Scientist: The target is GrpE from an Erysipelotrichaceae bacterium, and the binder is a 70-residue miniprotein. How does the starting design sit?
Target: MEDNEKVVQPEEVHEEHLDKHEKKEHKEHKKLKDQIVELEIENAKLKNEYFKAYADAENFKKRNQSDMEVAKKYRIQSFAKEILQVLDNLERTLKNIEDKDSSLTKGIQMTYDQLVAALKNEGVEEILAIDQPLDPNLHHAILTEQKEGVEPGIIIEVLQKGYVLKDRLLRASLVKISE
Starting design: MRERDADRRELRELARILKRVLKRFRRLLREIERDGGDGGDVDPRFRRILRKLYELFAALLRLFEDAIDR

Structure prediction before any mutation:
């Protein structure tokens, strides 16, 4: 009959004390585990935001480099209208000048030839037009004339020279075609 | 003589056009010098052809001005 008092009191006190201590540690351990999980989620989120920002910066850098390369490639194109206008006026002057053997005329001719060569070295070339069939992608027919022995639609005169820059049309040739 | 006067008028018109183009070339060359001095952003081939074109246009202008003054 004495088993209940001894067993209950000592075991009850020790078990109750250990149970409280173990419960407190378990609660603190769970709280720390929850904090670790929350920090891991936040770390993953920040890491993803970092990689997204890095990728966005790299894409912006690549786009700017591409835009700059395009601008460098075509800077001479921005002068094309005035350069071609100078060529047109030089050709007219050389055609119309009366003293074709003067040192002035020869100097103009030589400078014109050097200008055409320099433009050709950069990919600016005259469009082949004379004696060719009309190509609407390269030529504009603004006059027609009946010419004996020539098929209809053949370019018989170039009124204004056209030019291309590598793979791009700068200006179509203005031409007269046979009818 | 009337034909010499017509040639002189033609040369004056060309000289006006050429002066306008040279002004634009000088502005572009100054922009390229700033970029080329620091970053090498300008393709060296483009800079060479632009300088060559400038020299040719300047030579033409000198020829026209000499002929106009004669």
């Amino acid at each position: 009959m004495e088993d209940n008092e001894k067993v209950v009191q000592p075991e009850e006190v020790h078990e109750e004390h250990l149970d409280k201590h173990e419960k407190k540690e378990h609660k603190e351990h769970k709280k720390l585990k929850d904090q670790i999980v929350e920090l891991e989620i936040e770390n993953a989120k920040l890491k993803n935001e970092y990689f997204k920002a890095y990728a966005d910066a790299e894409n912006f850098k690549k786009r700017n480099q591409s835009d700059m390369e395009v601008a460098k490639k075509y800077r001479i194109q921005s002068f094309a209208k005035e350069i071609l206008q100078v060529l047109d006026n030089l050709e007219r002057t050389l055609k119309n000048i009366e003293d074709k053997d003067s040192s002035l005329t020869k100097g103009i001719q030589m400078t014109y030839d050097q200008l055409v060569a320099a433009l050709k070295n950069e990919g600016v070339e005259e469009i082949l037009a004379i004696d060719q069939p009309l190509d609407p992608n390269l030529h504009h027919a603004i006059l027609t004339e009946q010419k004996e022995g020539v098929e209809p639609g053949i370019i018989i005169e170039v009124l204004q020279k056209g030019y291309v820059l590598k793979d791009r049309l700068l200006r179509a040739s203005l031409v007269k075609i046979s009818e | 003589m009337r034909e010499r006067d017509a040639d002189r008028r033609e040369l004056r018109e060309l000289a006006r056009i050429l002066k306008r183009v040279l002004k634009r070339f000088r502005r572009l060359l100054r922009e390229i010098e700033r970029d080329g001095g620091d970053g090498g952003d300008v393709d060296p081939r483009f800079r060479r052809i632009l300088r060559k074109l400038y020299e040719l246009f300047a030579a033409l202008l000198r020829l026209f001005e000499d002929a106009i003054d004669r």

Colleague: It has two helices joined by a loop, and both lie against helical parts of the target. On helix 1, L14 rests on the target's N89, L18 on V86, and F25 on F79 and I83, while R24 forms a salt bridge with E82 and E10 forms one with R92. On helix 2, a greasy stripe (L53, L56, F57, L60, L63, F64) covers target residues from I83 and L90 to T111, L115 and L119. The complexes are modelled, and every verdict on binding is computed from those models, not measured. The starting design is our first reference.

Scientist: Take L60Y + F64N on helix 2. L60 touches the target's L90 and T111, and F64 touches I108. Is the variant predicted to strengthen or weaken binding?

Colleague: Predicted to weaken it, so the reference stays. The model settles on no reliable pose, so there are no new contacts to read. Both changes put polar groups on a greasy surface, which may be the trouble, but the pair can't be separated.

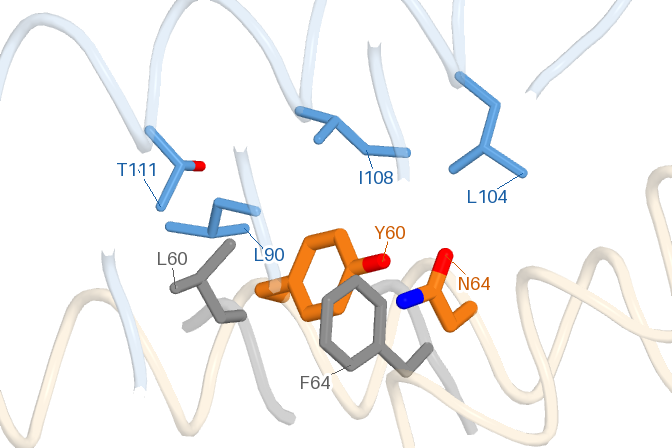
L60Y and F64N near the target's L90, L104, I108 and T111, with the old side chains in gray, the new ones in orange and the target's residues in blue. Dashes in these pictures mark polar contacts in a single prediction; the discussion ignores those that don't recur across predictions.

Scientist: Now L56I alone. L56 sits mid-helix 2 against T111, Q114 and L115. Is it an upgrade?

Colleague: No, more of a sidegrade by prediction, and the reference stays. I56 keeps only Q114, and V21 on helix 1 loses its contact with E82. Leucine and isoleucine are equally greasy and the same size, which probably explains the small effect.

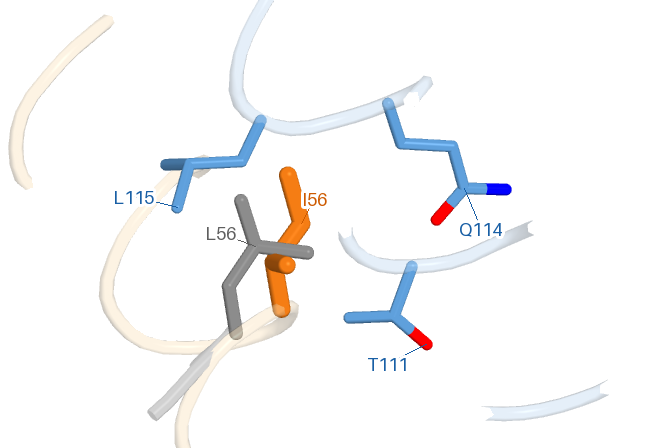
L56I beside the target's T111, Q114 and L115.

Scientist: The same swap on helix 1: L14I, where L14 packs against N89. What happens to binding?

Colleague: It likely goes up, and L14I becomes part of the reference. I14 still packs against N89, and nothing else changes, so the contacts don't explain the predicted gain. As a single change, though, it earns the credit.

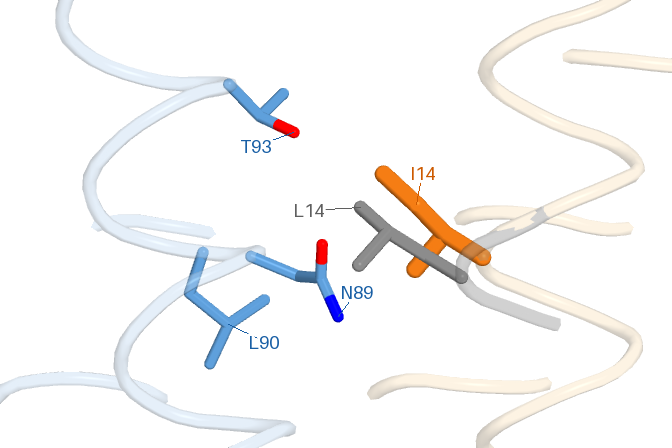
L14I with the target's N89, L90 and T93.

Scientist: L63T, then. L63 is near the end of helix 2, against G107 and I108. Does the change give the target a stronger partner than the reference?

Colleague: No, a much weaker one by prediction, so the reference stands. No dependable pose remains. Threonine is smaller and more polar than leucine, so it likely gives up greasy contact here. This change is also alone, so the loss belongs to it.

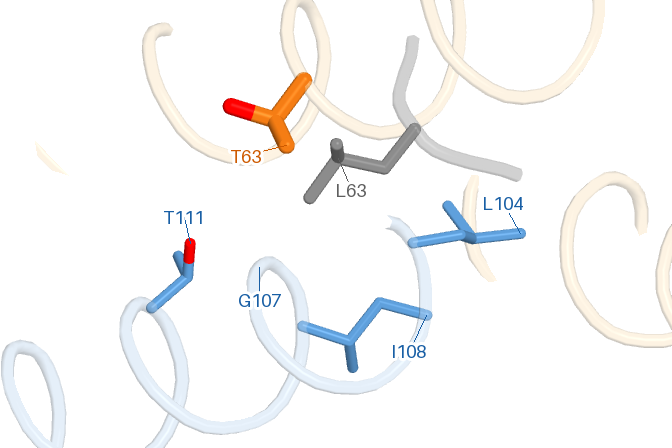
L63T with the target's L104, G107, I108 and T111.

Scientist: Back to helix 1 for E3N + I17M. E3 has no steady contact in the reference, and I17 packs against Q85. Should I expect binding to stay intact, or change?

Colleague: Change, for the better, according to the prediction, and both changes are carried forward. M17 now reaches V86 and N89 as well as Q85, while N3 still holds nothing steadily. Methionine's longer side chain may account for the added reach, but the design doesn't show which change brings the gain.

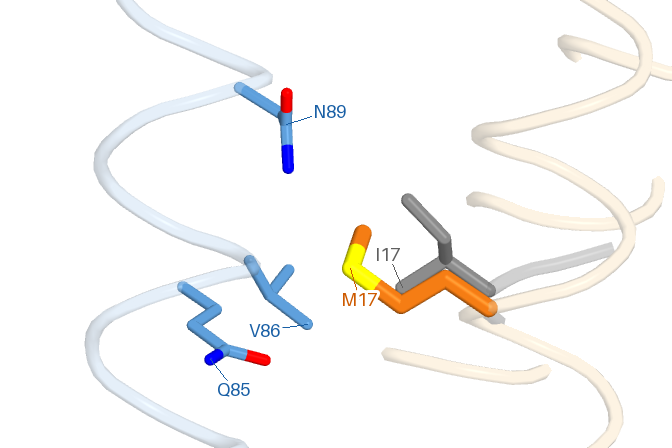
I17M beside the target's Q85, V86 and N89.

Scientist: Assess whether L18F + L28M + L60A damages binding. L18 rests on V86, L28 on F79, and L60 on L90 and T111.

Colleague: It does; predicted binding suffers, and the reference stays. F18 gains L90 and T111, but M28 and A60 only graze the target. The whole pose shifts, and M17, R24 and L56 each lose a contact. Alanine's small size probably leaves a gap at 60, though the three changes can't be told apart.

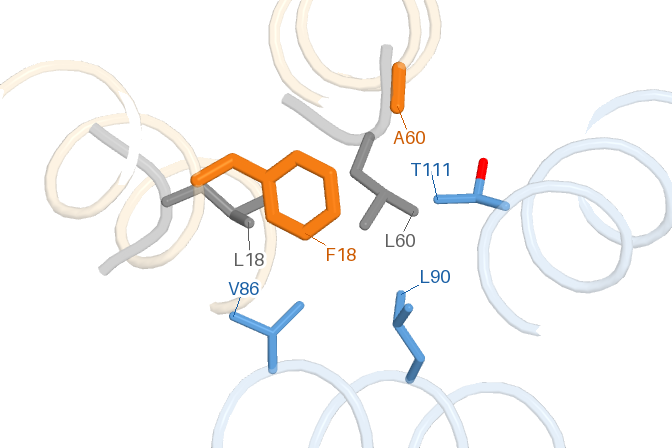
L18F and L60A around the target's V86, L90 and T111.

Scientist: What about D41L + L53F + L56F? D41, in the loop, has no steady contact. L53 only brushes I76, I83, L115 and L119, and L56 packs on T111, Q114 and L115. Is binding predicted to strengthen or weaken?

Colleague: To weaken, so the reference is unchanged. Oddly, F53 makes fuller contact, with F79, I83, L115, A118 and L119, and F56 keeps all its neighbors. But M17 loses Q85, R24 loses F79 and L63 loses I108. Perhaps the bulkier rings push other parts of the binder out of place.

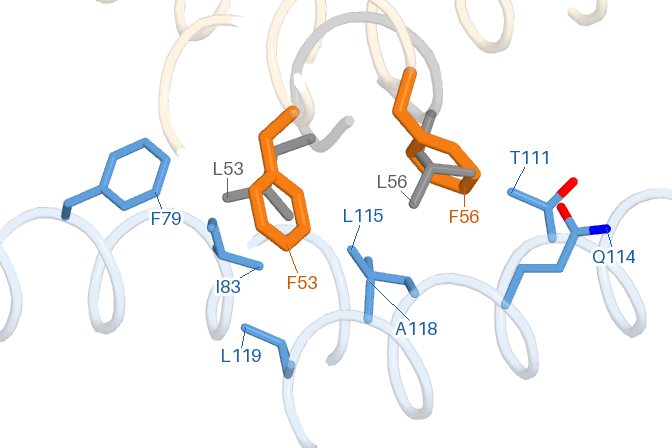
L53F and L56F among the target's F79, I83, T111, Q114, L115, A118 and L119.

Scientist: R24W + L60I + L63Y. R24 packs on F79 and pairs with E82, L60 covers L90 and T111, and L63 covers L104, G107 and I108. Is that an upgrade?

Colleague: No, a steep downgrade in the predictions, and the reference holds. The pose can't be trusted, so no new contacts can be described. Tryptophan has no charge to pair with E82, a likely cost, but the other two changes may contribute.

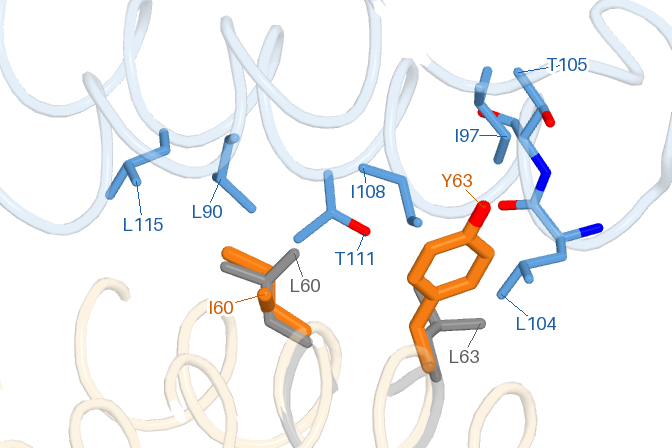
L63Y and L60I laid onto the earlier design's pose, with the target's L90, I97, L104, T105, I108, T111 and L115.

Scientist: V42D + F46Q + F64W. V42, in the loop, just grazes R75; F46, early in helix 2, packs on R75; F64 packs on L90, T93 and I108. What happens to binding?

Colleague: It likely goes down, and by a lot, so the reference stays. Again there is no reliable pose. Glutamine removes a ring at 46 and tryptophan adds bulk at 64; either could hurt, and nothing here separates them.

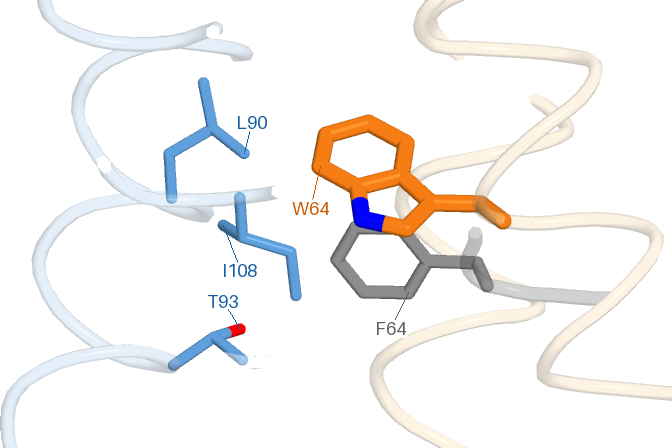
F64W against the target's L90, T93 and I108.

Scientist: D7V + E10M + A59V. E10 has its salt bridge with R92, while D7 and A59 touch nothing steadily. Does this give the target a stronger partner than the reference?

Colleague: Yes, a far stronger one by prediction, and all three changes join the reference. M10 packs along R92, T93 and N96, V7 brushes N96, and V59 brushes T111. E13 now forms a salt bridge with R92, so the charge pairing lost at 10 is replaced from nearby. That may be why a greasy residue suits position 10, though the credit is shared.

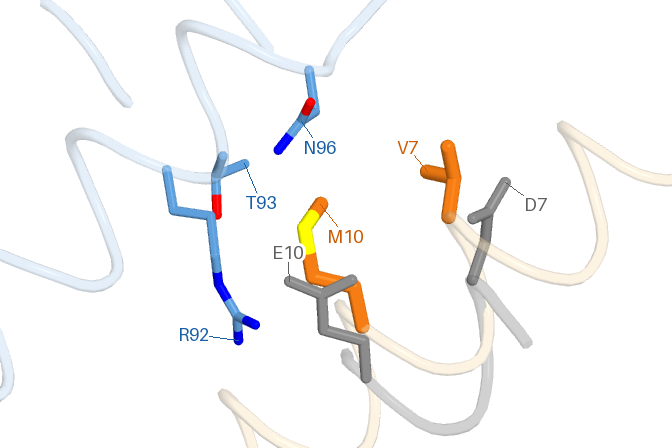
E10M and D7V near the target's R92, T93 and N96.

Scientist: Next, L28A + F46H + I49V. L28 packs on F79, F46 on R75 and F79, and I49 on A118 and E122. Should I expect binding to stay intact, or change?

Colleague: Change, for the better, in the predictions, and this becomes the reference. A28 still meets F79, H46 keeps its contacts and adds a hydrogen bond to R75, and V49 keeps only E122. In the loop, V42's backbone bonds to K72 and D43 forms a salt bridge with R75. The added polar and charged pairing probably helps, but no single change can claim the gain.

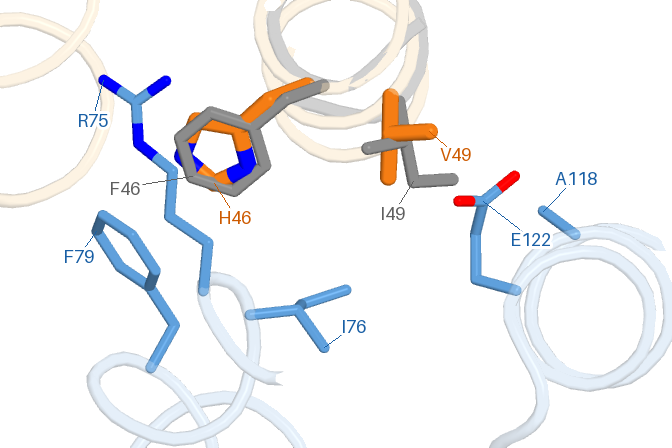
F46H and I49V with the target's R75, I76, F79, A118 and E122.

Scientist: Assess whether L56I + L63I + F64L damages binding. L56 packs on T111, Q114 and L115, L63 on G107 and I108, and F64 on L90, T93 and I108.

Colleague: It doesn't; predicted binding is about stable, and the reference stays. I56 loses T111, I63 keeps only G107, and L64 keeps only I108. Meanwhile N3 and V7 gain contacts around N96 and E98. All three new residues are still greasy, which may be why the design holds up.

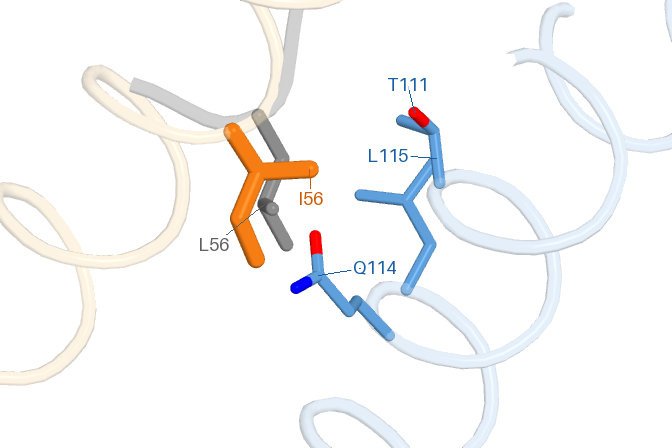
L56I beside the target's T111, Q114 and L115.

Scientist: K52Y + F57M. K52 grazes Q114 and A118, and F57 packs on V86 and L115. Is binding predicted to strengthen or weaken?

Colleague: Neither; predicted binding stays about the same, so the reference is kept. Y52 packs on A118, and M57 moves to I83. V21 loses its contacts with E82 and V86. Methionine is still greasy, so position 57 may simply trade one set of neighbors for another.

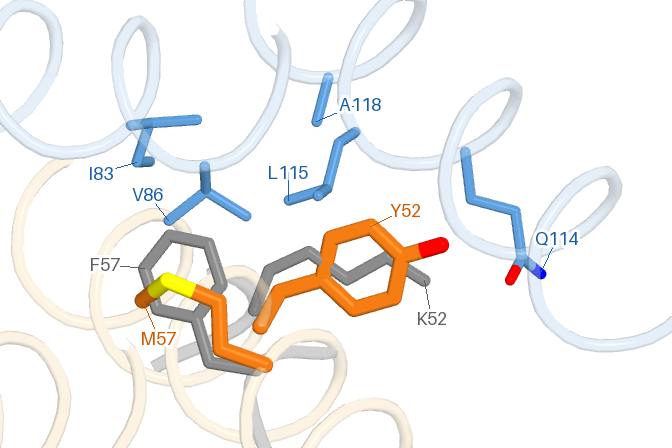
F57M and K52Y with the target's I83, V86, Q114, L115 and A118.

Scientist: L50W + L60F. L50 packs on F79, and L60 on L90 and T111. Is it an upgrade?

Colleague: No, a severe downgrade by prediction, and the reference stands. No trustworthy pose comes out. Both changes swap leucine for a larger aromatic, so crowding is a fair guess, but the model can't show it.

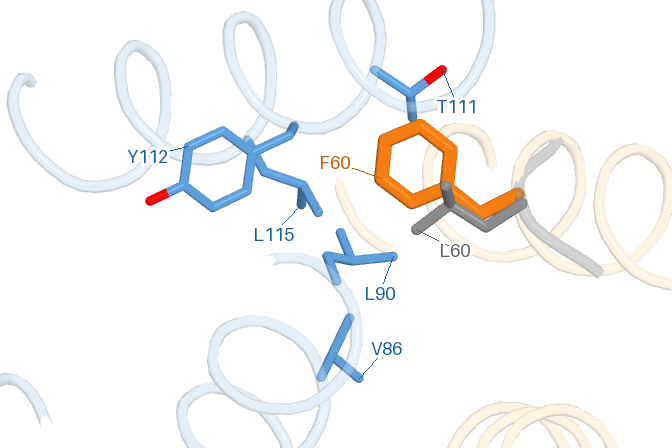
L60F laid onto the earlier design's pose, with the target's V86, L90, T111, Y112 and L115.

Scientist: F25L + V49A + L63I. F25 packs on F79 and I83, V49 on E122, and L63 on G107 and I108. What happens to binding?

Colleague: It likely goes down, sharply, and the reference stays. L25 keeps F79 but loses I83, A49 still meets E122, and I63 keeps only I108. N3 loses its hydrogen bond to E98, and E13 its salt bridge with R92. Those losses may matter, but several new contacts appear too, so the contacts don't fully explain so large a predicted drop.

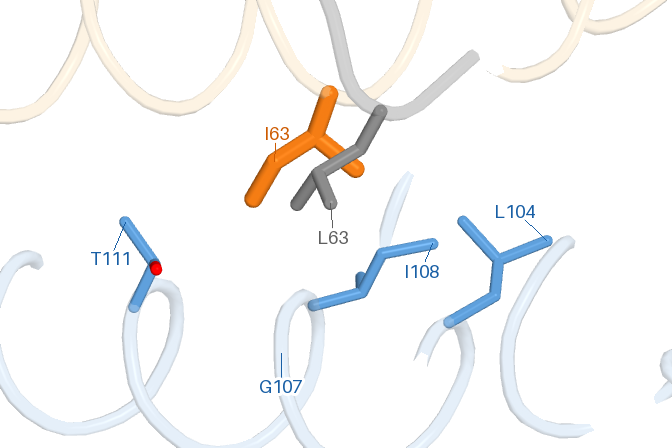
L63I with the target's L104, G107, I108 and T111.

Scientist: So which design is best overall?

Colleague: The reference set by L28A + F46H + I49V. It carries E3N, D7V, E10M, L14I, I17M, L28A, F46H, I49V and A59V, and it is predicted to bind far more strongly than the start.
Final design: MRNRDAVRRMLREIARMLKRVLKRFRRALREIERDGGDGGDVDPRHRRVLRKLYELFAVLLRLFEDAIDR

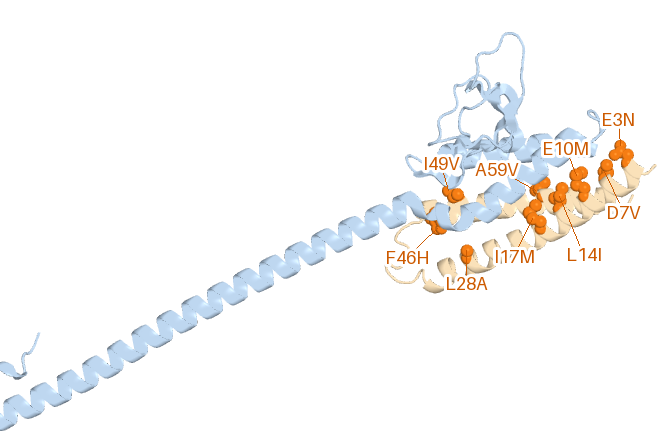
The whole final complex, with the target in pale blue, the binder in pale orange and the side chains that differ from the start as orange spheres.

Scientist: What does this target want from a binder?

Colleague: The predictions favor a greasy stripe on helix 2, at 53, 56, 57, 60, 63 and 64, facing the target's L90, T111, L115 and their neighbors. Position 63 is the clearest case: threonine alone is predicted to ruin it. Isoleucine there gives mixed results, always in company. Leucine looks safest at 60, since tyrosine, alanine, isoleucine and phenylalanine all appear in designs predicted to be worse, though never alone. Position 56 accepts isoleucine.

On helix 1, the predictions favor isoleucine at 14 and, less certainly because other changes came along, methionine at 10 and 17. F25 seems worth keeping for F79 and I83.

Around that greasy core, matched charges suit the target: R24 with E82, E13 with R92, D43 with R75 and R45 with E122. What to avoid, as far as the predictions show, is polar residues in the greasy stripe and oversized rings where leucine already fits. Most of those warnings come from combined changes, so they are worth testing one at a time.